# Minibinder edits against a Marinitoga MobA-like protein

The target was a MobA-like NTP transferase domain-containing protein from Marinitoga.

Target sequence: MKILGVILAAGLSTRFKDNKLLFEYNGKALLQWTIDLLNKFDIDKLMIVNEKWKSIKKNFDYNNFKIIENPDYKNGISSSVKEAIKFALKYDYESMLIFLGDMPLIPKTVVTTILNSTSEKPIIAPYYKDKKGFPTLIKKPLFYDILNIHGDSGVKQIIKNNPEFVEKINVDYPEVTVDFDYKLEV

Starting binder sequence: MEELMKVYNFVFQAFTLLITYVLAQGGDKEGVRKFLRKHPKLREIFKRMVEVVKRFDRGEITLEEALRLAEKDLEEWRRLFEEVVRRLQ

Co-folded model of the target and the binder:
Amino acid sequence: MKILGVILAAGLSTRFKDNKLLFEYNGKALLQWTIDLLNKFDIDKLMIVNEKWKSIKKNFDYNNFKIIENPDYKNGISSSVKEAIKFALKYDYESMLIFLGDMPLIPKTVVTTILNSTSEKPIIAPYYKDKKGFPTLIKKPLFYDILNIHGDSGVKQIIKNNPEFVEKINVDYPEVTVDFDYKLEV
Amino acid sequence: MEELMKVYNFVFQAFTLLITYVLAQGGDKEGVRKFLRKHPKLREIFKRMVEVVKRFDRGEITLEEALRLAEKDLEEWRRLFEEVVRRLQ
């Protein structure tokens, strides 16, 4: 199976979304954690960024990645997924493994388990106690369906309407559900 | 912009200590909210740190004053957090 590893880094949800990727966790920029994780795997790698990438790219080691700017990132995360799908279709990828750029704690073992899955289901995702996490593998049969969904609901809408499409990999790692977004309402 | 990020980084550091602890205990992001509810002094300091960011963003305090307040609040938060964690063990 020809798999494209994808980091979505264009539209983080904080006031500082164009600079959030530079915030450090344990001495390393948030995005660099995800870059380094994906670099542990021998798959082709794509990162979807916004127009500010040119001003921040010098802060990252991303040599193994193809970079695509998403001009529509303000329309939400599904617009970045669609850009990744267009790339995957153009270069004949059979699936995409989708990561978020602000989830630095994803265990390597979770990624390995997803990549080694023999499931025929079109979506493979880790679950921690009923909560879907990342990374999410999406197979080519759903690419056109996702492209044709209007608005920001994309993959989430497909899962809601077709829960049987998802192979749930139950993991004992809450980290698969945790982005580093500290907008606290407490 | 870069100045606001410097101030905001103190809030982020407090958050990273908290979320890392909660995850180590088998919790999740909801567990962060629950932890702060159980420890109102930590929650109050965290809210104060967020307010320093807002005051700087609104132009009410200088960068120098914002950084001084944020650093002081983070140090207080870290000390109290470590004490709370120690007592829970």

All structures and binding outcomes here were computed, and none was measured experimentally.

## T20→S

The starting binder served as the first reference. Its T20, in helix 1, only grazed target Y25. Computationally, the T20→S mutant bound less well than the reference. It had no reliable pose, and so light a contact does not readily explain the loss.

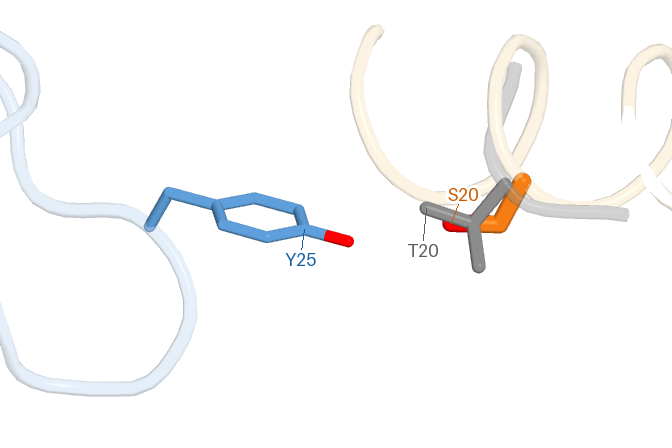
T20→S beside target Y25, with the old side chain gray, the new one orange and target residues blue. The close-ups each come from a single predicted structure, whose polar contacts are dashed; some don't hold up in repeat predictions, and the text doesn't count them.

## R43→F

Binder R43, in helix 3, lay against target V186 and hydrogen-bonded to its backbone. Introducing R43→F was predicted to weaken binding. The mutant could not be placed with confidence. A phenylalanine side chain cannot donate that hydrogen bond, which may explain the decline.

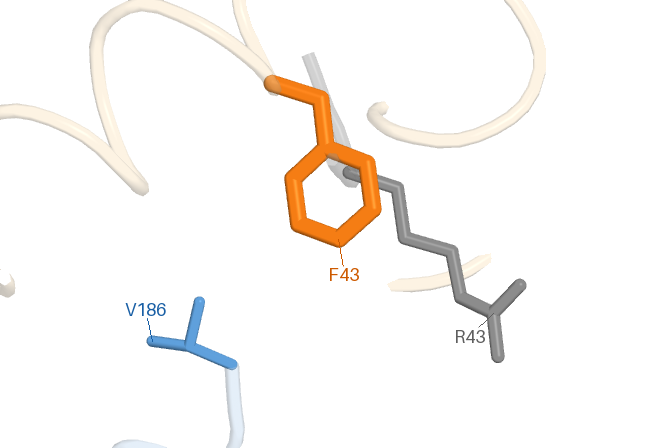
R43→F beside target V186.

## G26→Y

Binder G26, in the loop after helix 1, made a backbone hydrogen bond to target Y128. The G26→Y mutant was modelled as binding less strongly than the reference. Its pose was uncertain. Glycine allows backbone shapes that other residues resist, and the loop may have needed one to reach Y128.

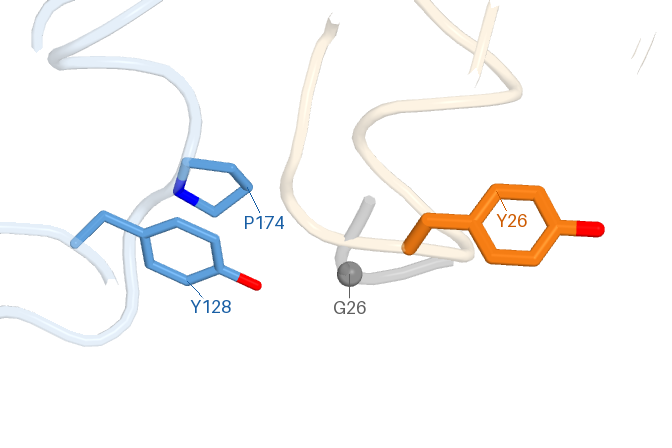
G26→Y laid onto the earlier design's pose, with target Y128 and P174.

## Y8→E

Binder Y8, in helix 1, rested against target F16, F23 and Y182. Computationally, Y8→E compared favorably with the reference, and this mutant became the new reference.

E8 kept those aromatic neighbors and added a hydrogen bond to Y182. Elsewhere, binder Q13 gained a hydrogen bond to the backbone of target E24, and binder D28 a salt bridge with target K131. Glutamate probably suited the site because its carbon stem could lie against rings while its tip accepted a hydrogen bond.

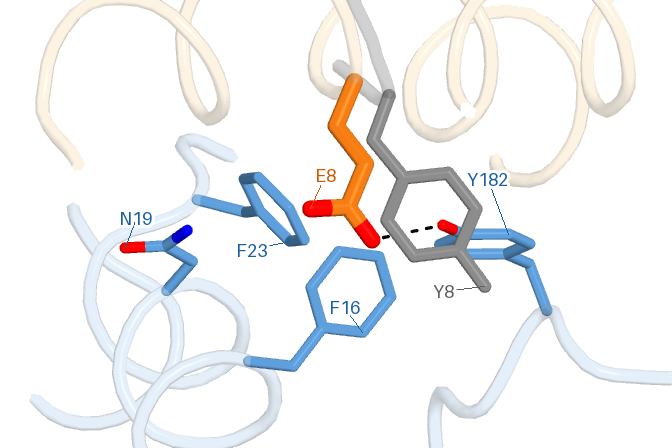
Y8→E among target F16, N19, F23 and Y182.

## L23→F

Binder L23, late in helix 1, touched target P174, E175 and V178. With L23→F introduced, binding was predicted to weaken, so leucine stayed.

F23 kept P174 and V178 but lost E175. The binder's Q13 hydrogen bond and D28 salt bridge disappeared. Binder M5 traded contact with target N19 for a backbone hydrogen bond to target D18, whose negative charge now lay near binder E8. The larger ring may have shifted the whole helix.

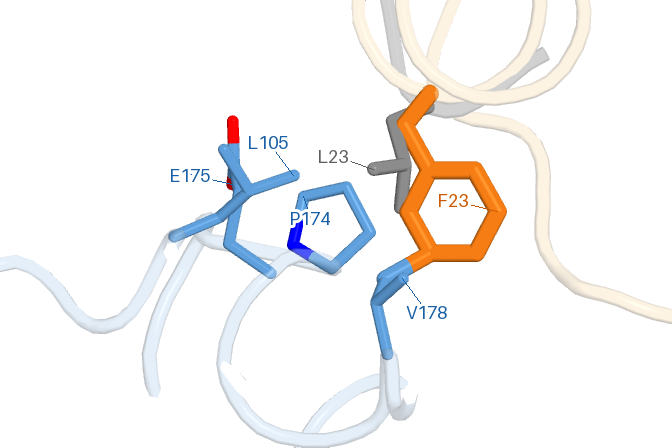
L23→F with target L105, P174, E175 and V178.

## V11→M and I19→Y

In binder helix 1, V11 contacted target Y182, and I19 contacted target V178 and F180. The mutant combining V11→M and I19→Y had weaker predicted binding than the reference, and neither edit was kept.

Both new residues retained their partners, and M11 also reached target F16. Binder N9 and F12 gained contacts with target E24 as binder Q13 lost its own. Binder F15 left target F180, and binder L23 left target P174. Added bulk may have unsettled neighboring packing, though neither edit was tested alone.

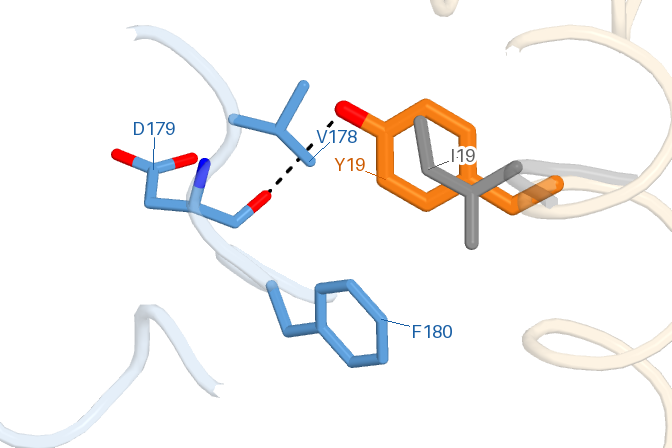
I19→Y with target V178, D179 and F180.

## G26→L

G26→L replaced the binder's loop glycine, whose backbone bonded to target Y128. Computationally, this mutant bound far less well than the reference, and glycine stayed. No dependable pose emerged. Both aromatic and aliphatic replacements had now fared poorly, suggesting a need for glycine's small size or flexibility.

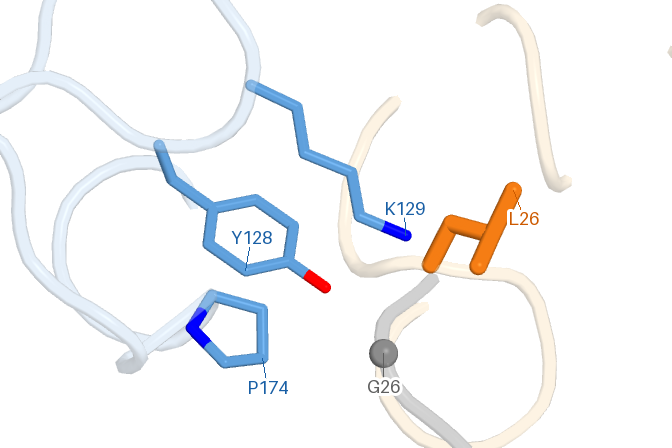
G26→L with target Y128, K129 and P174.

## F46→L

Binder F46, in helix 3, only brushed target Y182 in this comparison. Introducing F46→L was predicted to weaken binding sharply, and the edit was dropped. The complex could not be modelled confidently. That faint contact does not explain so large a loss, but the ring may have supported the binder's own helix packing.

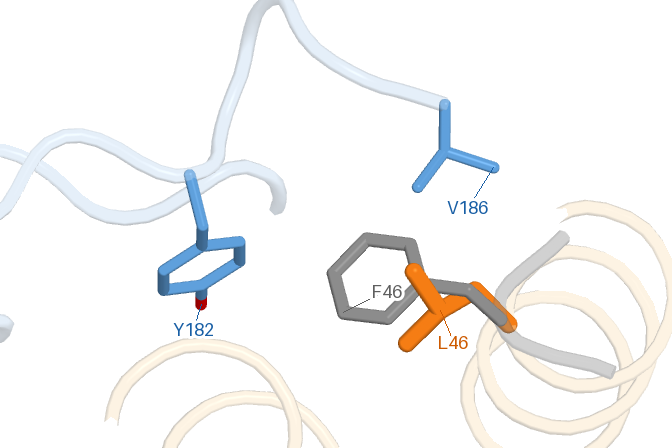
F46→L with target Y182 and V186.

## F12→S

Binder F12, in helix 1, sat among target F23, L30, F180 and Y182. The F12→S mutant was modelled as binding much less strongly than the reference and was set aside. It had no trustworthy pose. Small, polar serine would probably leave this hydrophobic pocket unfilled.

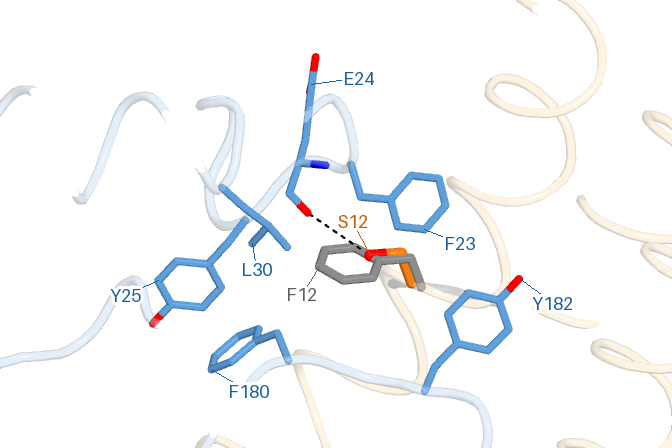
F12→S among target F23, E24, Y25, L30, F180 and Y182.

## E8→L and L23→Y

In binder helix 1, E8 touched target F16, F23 and Y182, hydrogen-bonding to the last, while L23 met target P174, E175 and V178. Computationally, E8→L with L23→Y compared very unfavorably with the reference, which stayed unchanged.

The pose was unresolved. Leucine could not supply glutamate's hydrogen bond, and tyrosine put a ring where phenylalanine had fared poorly. Either or both could have been responsible.

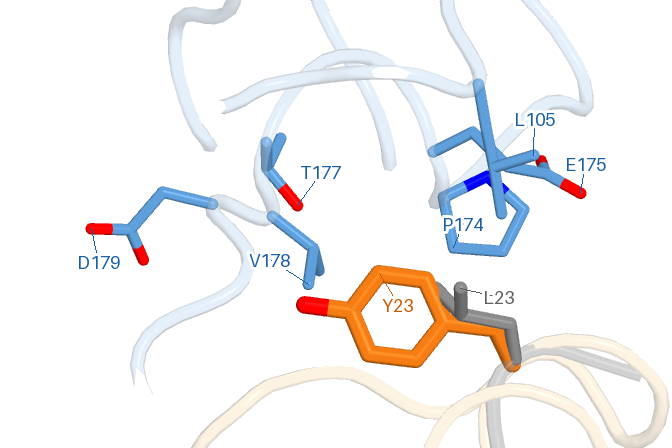
L23→Y laid onto the earlier design's pose, with target residues including P174, E175 and V178.

## T16→L

Binder T16, in helix 1, lay against target Y25 and F180. Introducing T16→L was predicted to weaken binding, so threonine stayed. L16 touched the same residues, leaving the loss unexplained by the contacts.

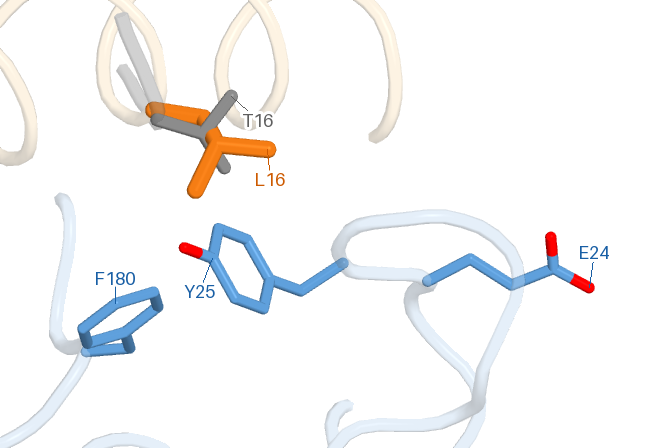
T16→L with target E24, Y25 and F180.

## E8→V

E8→V replaced the binder glutamate that contacted target F16, F23 and Y182 and hydrogen-bonded to Y182. The mutant's predicted binding was weaker than the reference's, and glutamate was retained.

V8 kept the aromatic contacts and, along with binder M5, reached target D18. However, the hydrogen bond was gone, and binder V11 lost touch with Y182. Hydrophobic contact alone seemed to serve this position less well than contact combined with a polar tip.

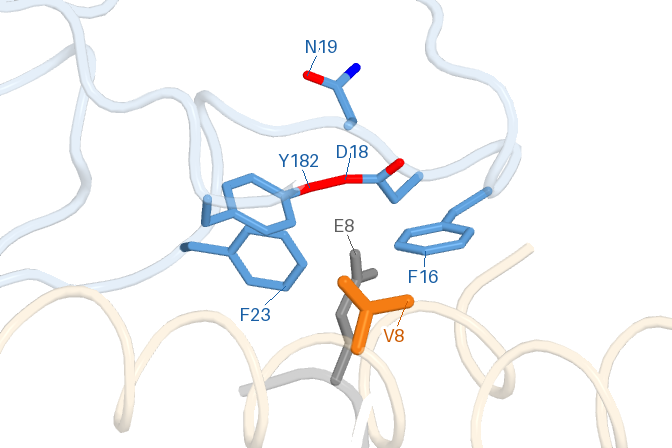
E8→V among target F16, D18, N19, F23 and Y182.

## K54→D

Binder K54, in helix 3, had no consistent contact with the target. Computationally, the K54→D mutant bound better than the reference and replaced it, carrying Y8→E forward too.

D54 formed a salt bridge with target K183, and binder V50 came against target Y182. Reversing the charge probably turned repulsion between lysines into attraction, helping helix 3 settle closer.

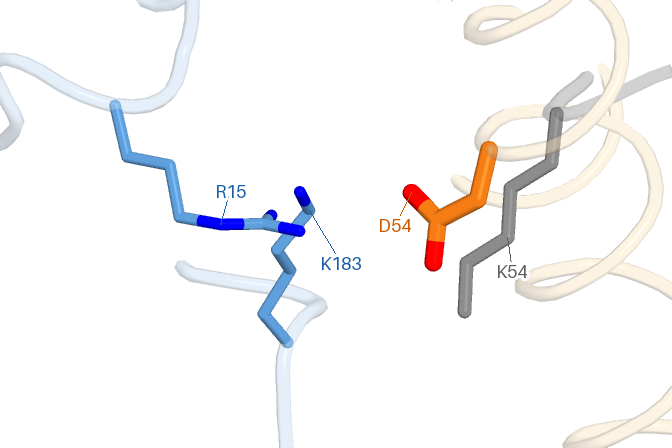
K54→D with target R15 and K183.

## V32→A and F46→Y

Binder V32, in helix 2, skimmed target L184, while binder F46 now rested against that same leucine. Introducing V32→A and F46→Y together was predicted to improve binding greatly, and both joined the reference.

A32 still made only glancing contact. Y46 kept L184 and added a hydrogen bond to the backbone of target Y182. Binder K29 lost its bond to the backbone of target D181 but gained contact with target V178 and L184, and binder R33 bonded to the L184 backbone. Tyrosine plausibly preserved the ring's role while adding a polar anchor, and alanine may have let helix 2 approach. Their separate contributions remained unknown.

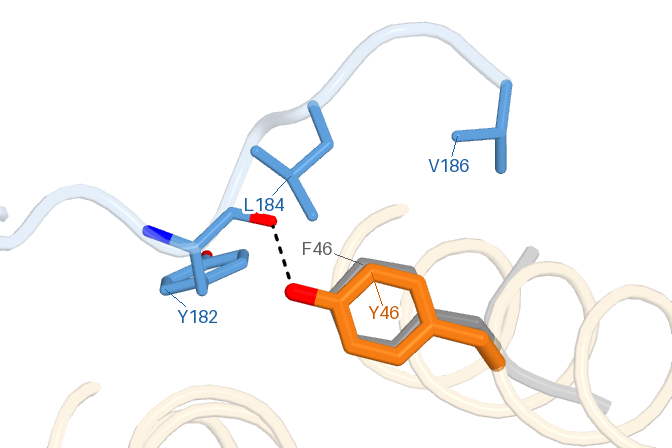
F46→Y with target Y182, L184 and V186.

## L23→Y

L23→Y, now made alone, replaced the binder leucine touching target P174, E175 and V178. This mutant was modelled as binding far less strongly than the reference and was not kept.

Y23 retained only V178. Binder T16 lost target F180, binder T20 lost target Y25, and the salt bridge from binder D28 to target K131 broke. As with phenylalanine, a bulky ring here seemed to disturb contacts well beyond its own.

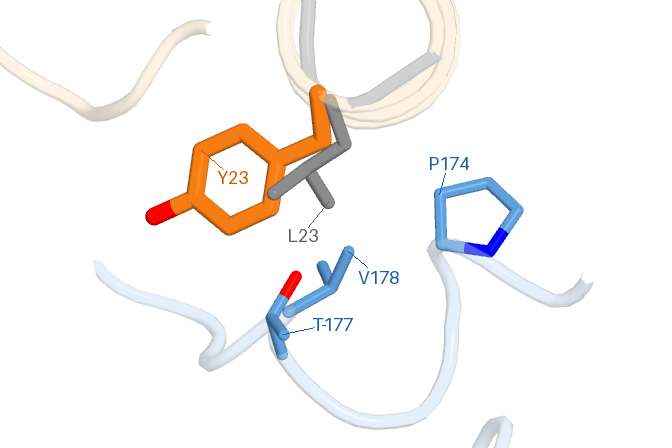
L23→Y with the old binder laid onto the new pose, beside target P174, T177 and V178.

## The final design and what the target favored

The best design carried Y8→E, V32→A, F46→Y and K54→D. It was predicted to bind far better than the start, with a confidently modelled interface.

Final sequence: MEELMKVENFVFQAFTLLITYVLAQGGDKEGARKFLRKHPKLREIYKRMVEVVDRFDRGEITLEEALRLAEKDLEEWRRLFEEVVRRLQ

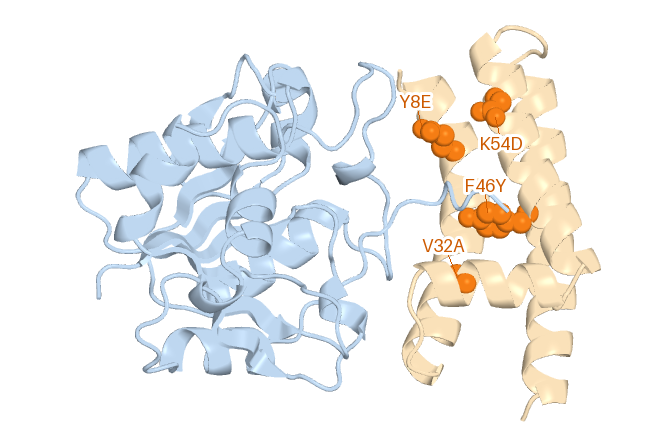
The final complex, with the target pale blue, the binder pale orange and side chains differing from the start as orange spheres.

The predictions favored a hydrophobic face on binder helix 1, with F12 against target F23, L30 and F180, and binder F15 and I19 also meeting F180. Along that helix, they preferred threonines at 16 and 20, leucine at 23, and glutamate at 8 for its hydrogen bond to target Y182. The following loop did best with glycine at 26.

Near the target's C-terminus, they favored side chains that both packed and hydrogen-bonded to backbone, as binder R33, R43 and Y46 did, with Y46 tested only alongside A32. Aspartate beat lysine at binder position 54, although its salt bridge was not seen in the final model, where binder D57 paired with target R15.

The predictions argued against rings at binder position 23, bulky residues at 26, removing the rings at 12 or 46, and trading the hydrogen-bonding side chains at 8 or 43 for purely hydrophobic ones.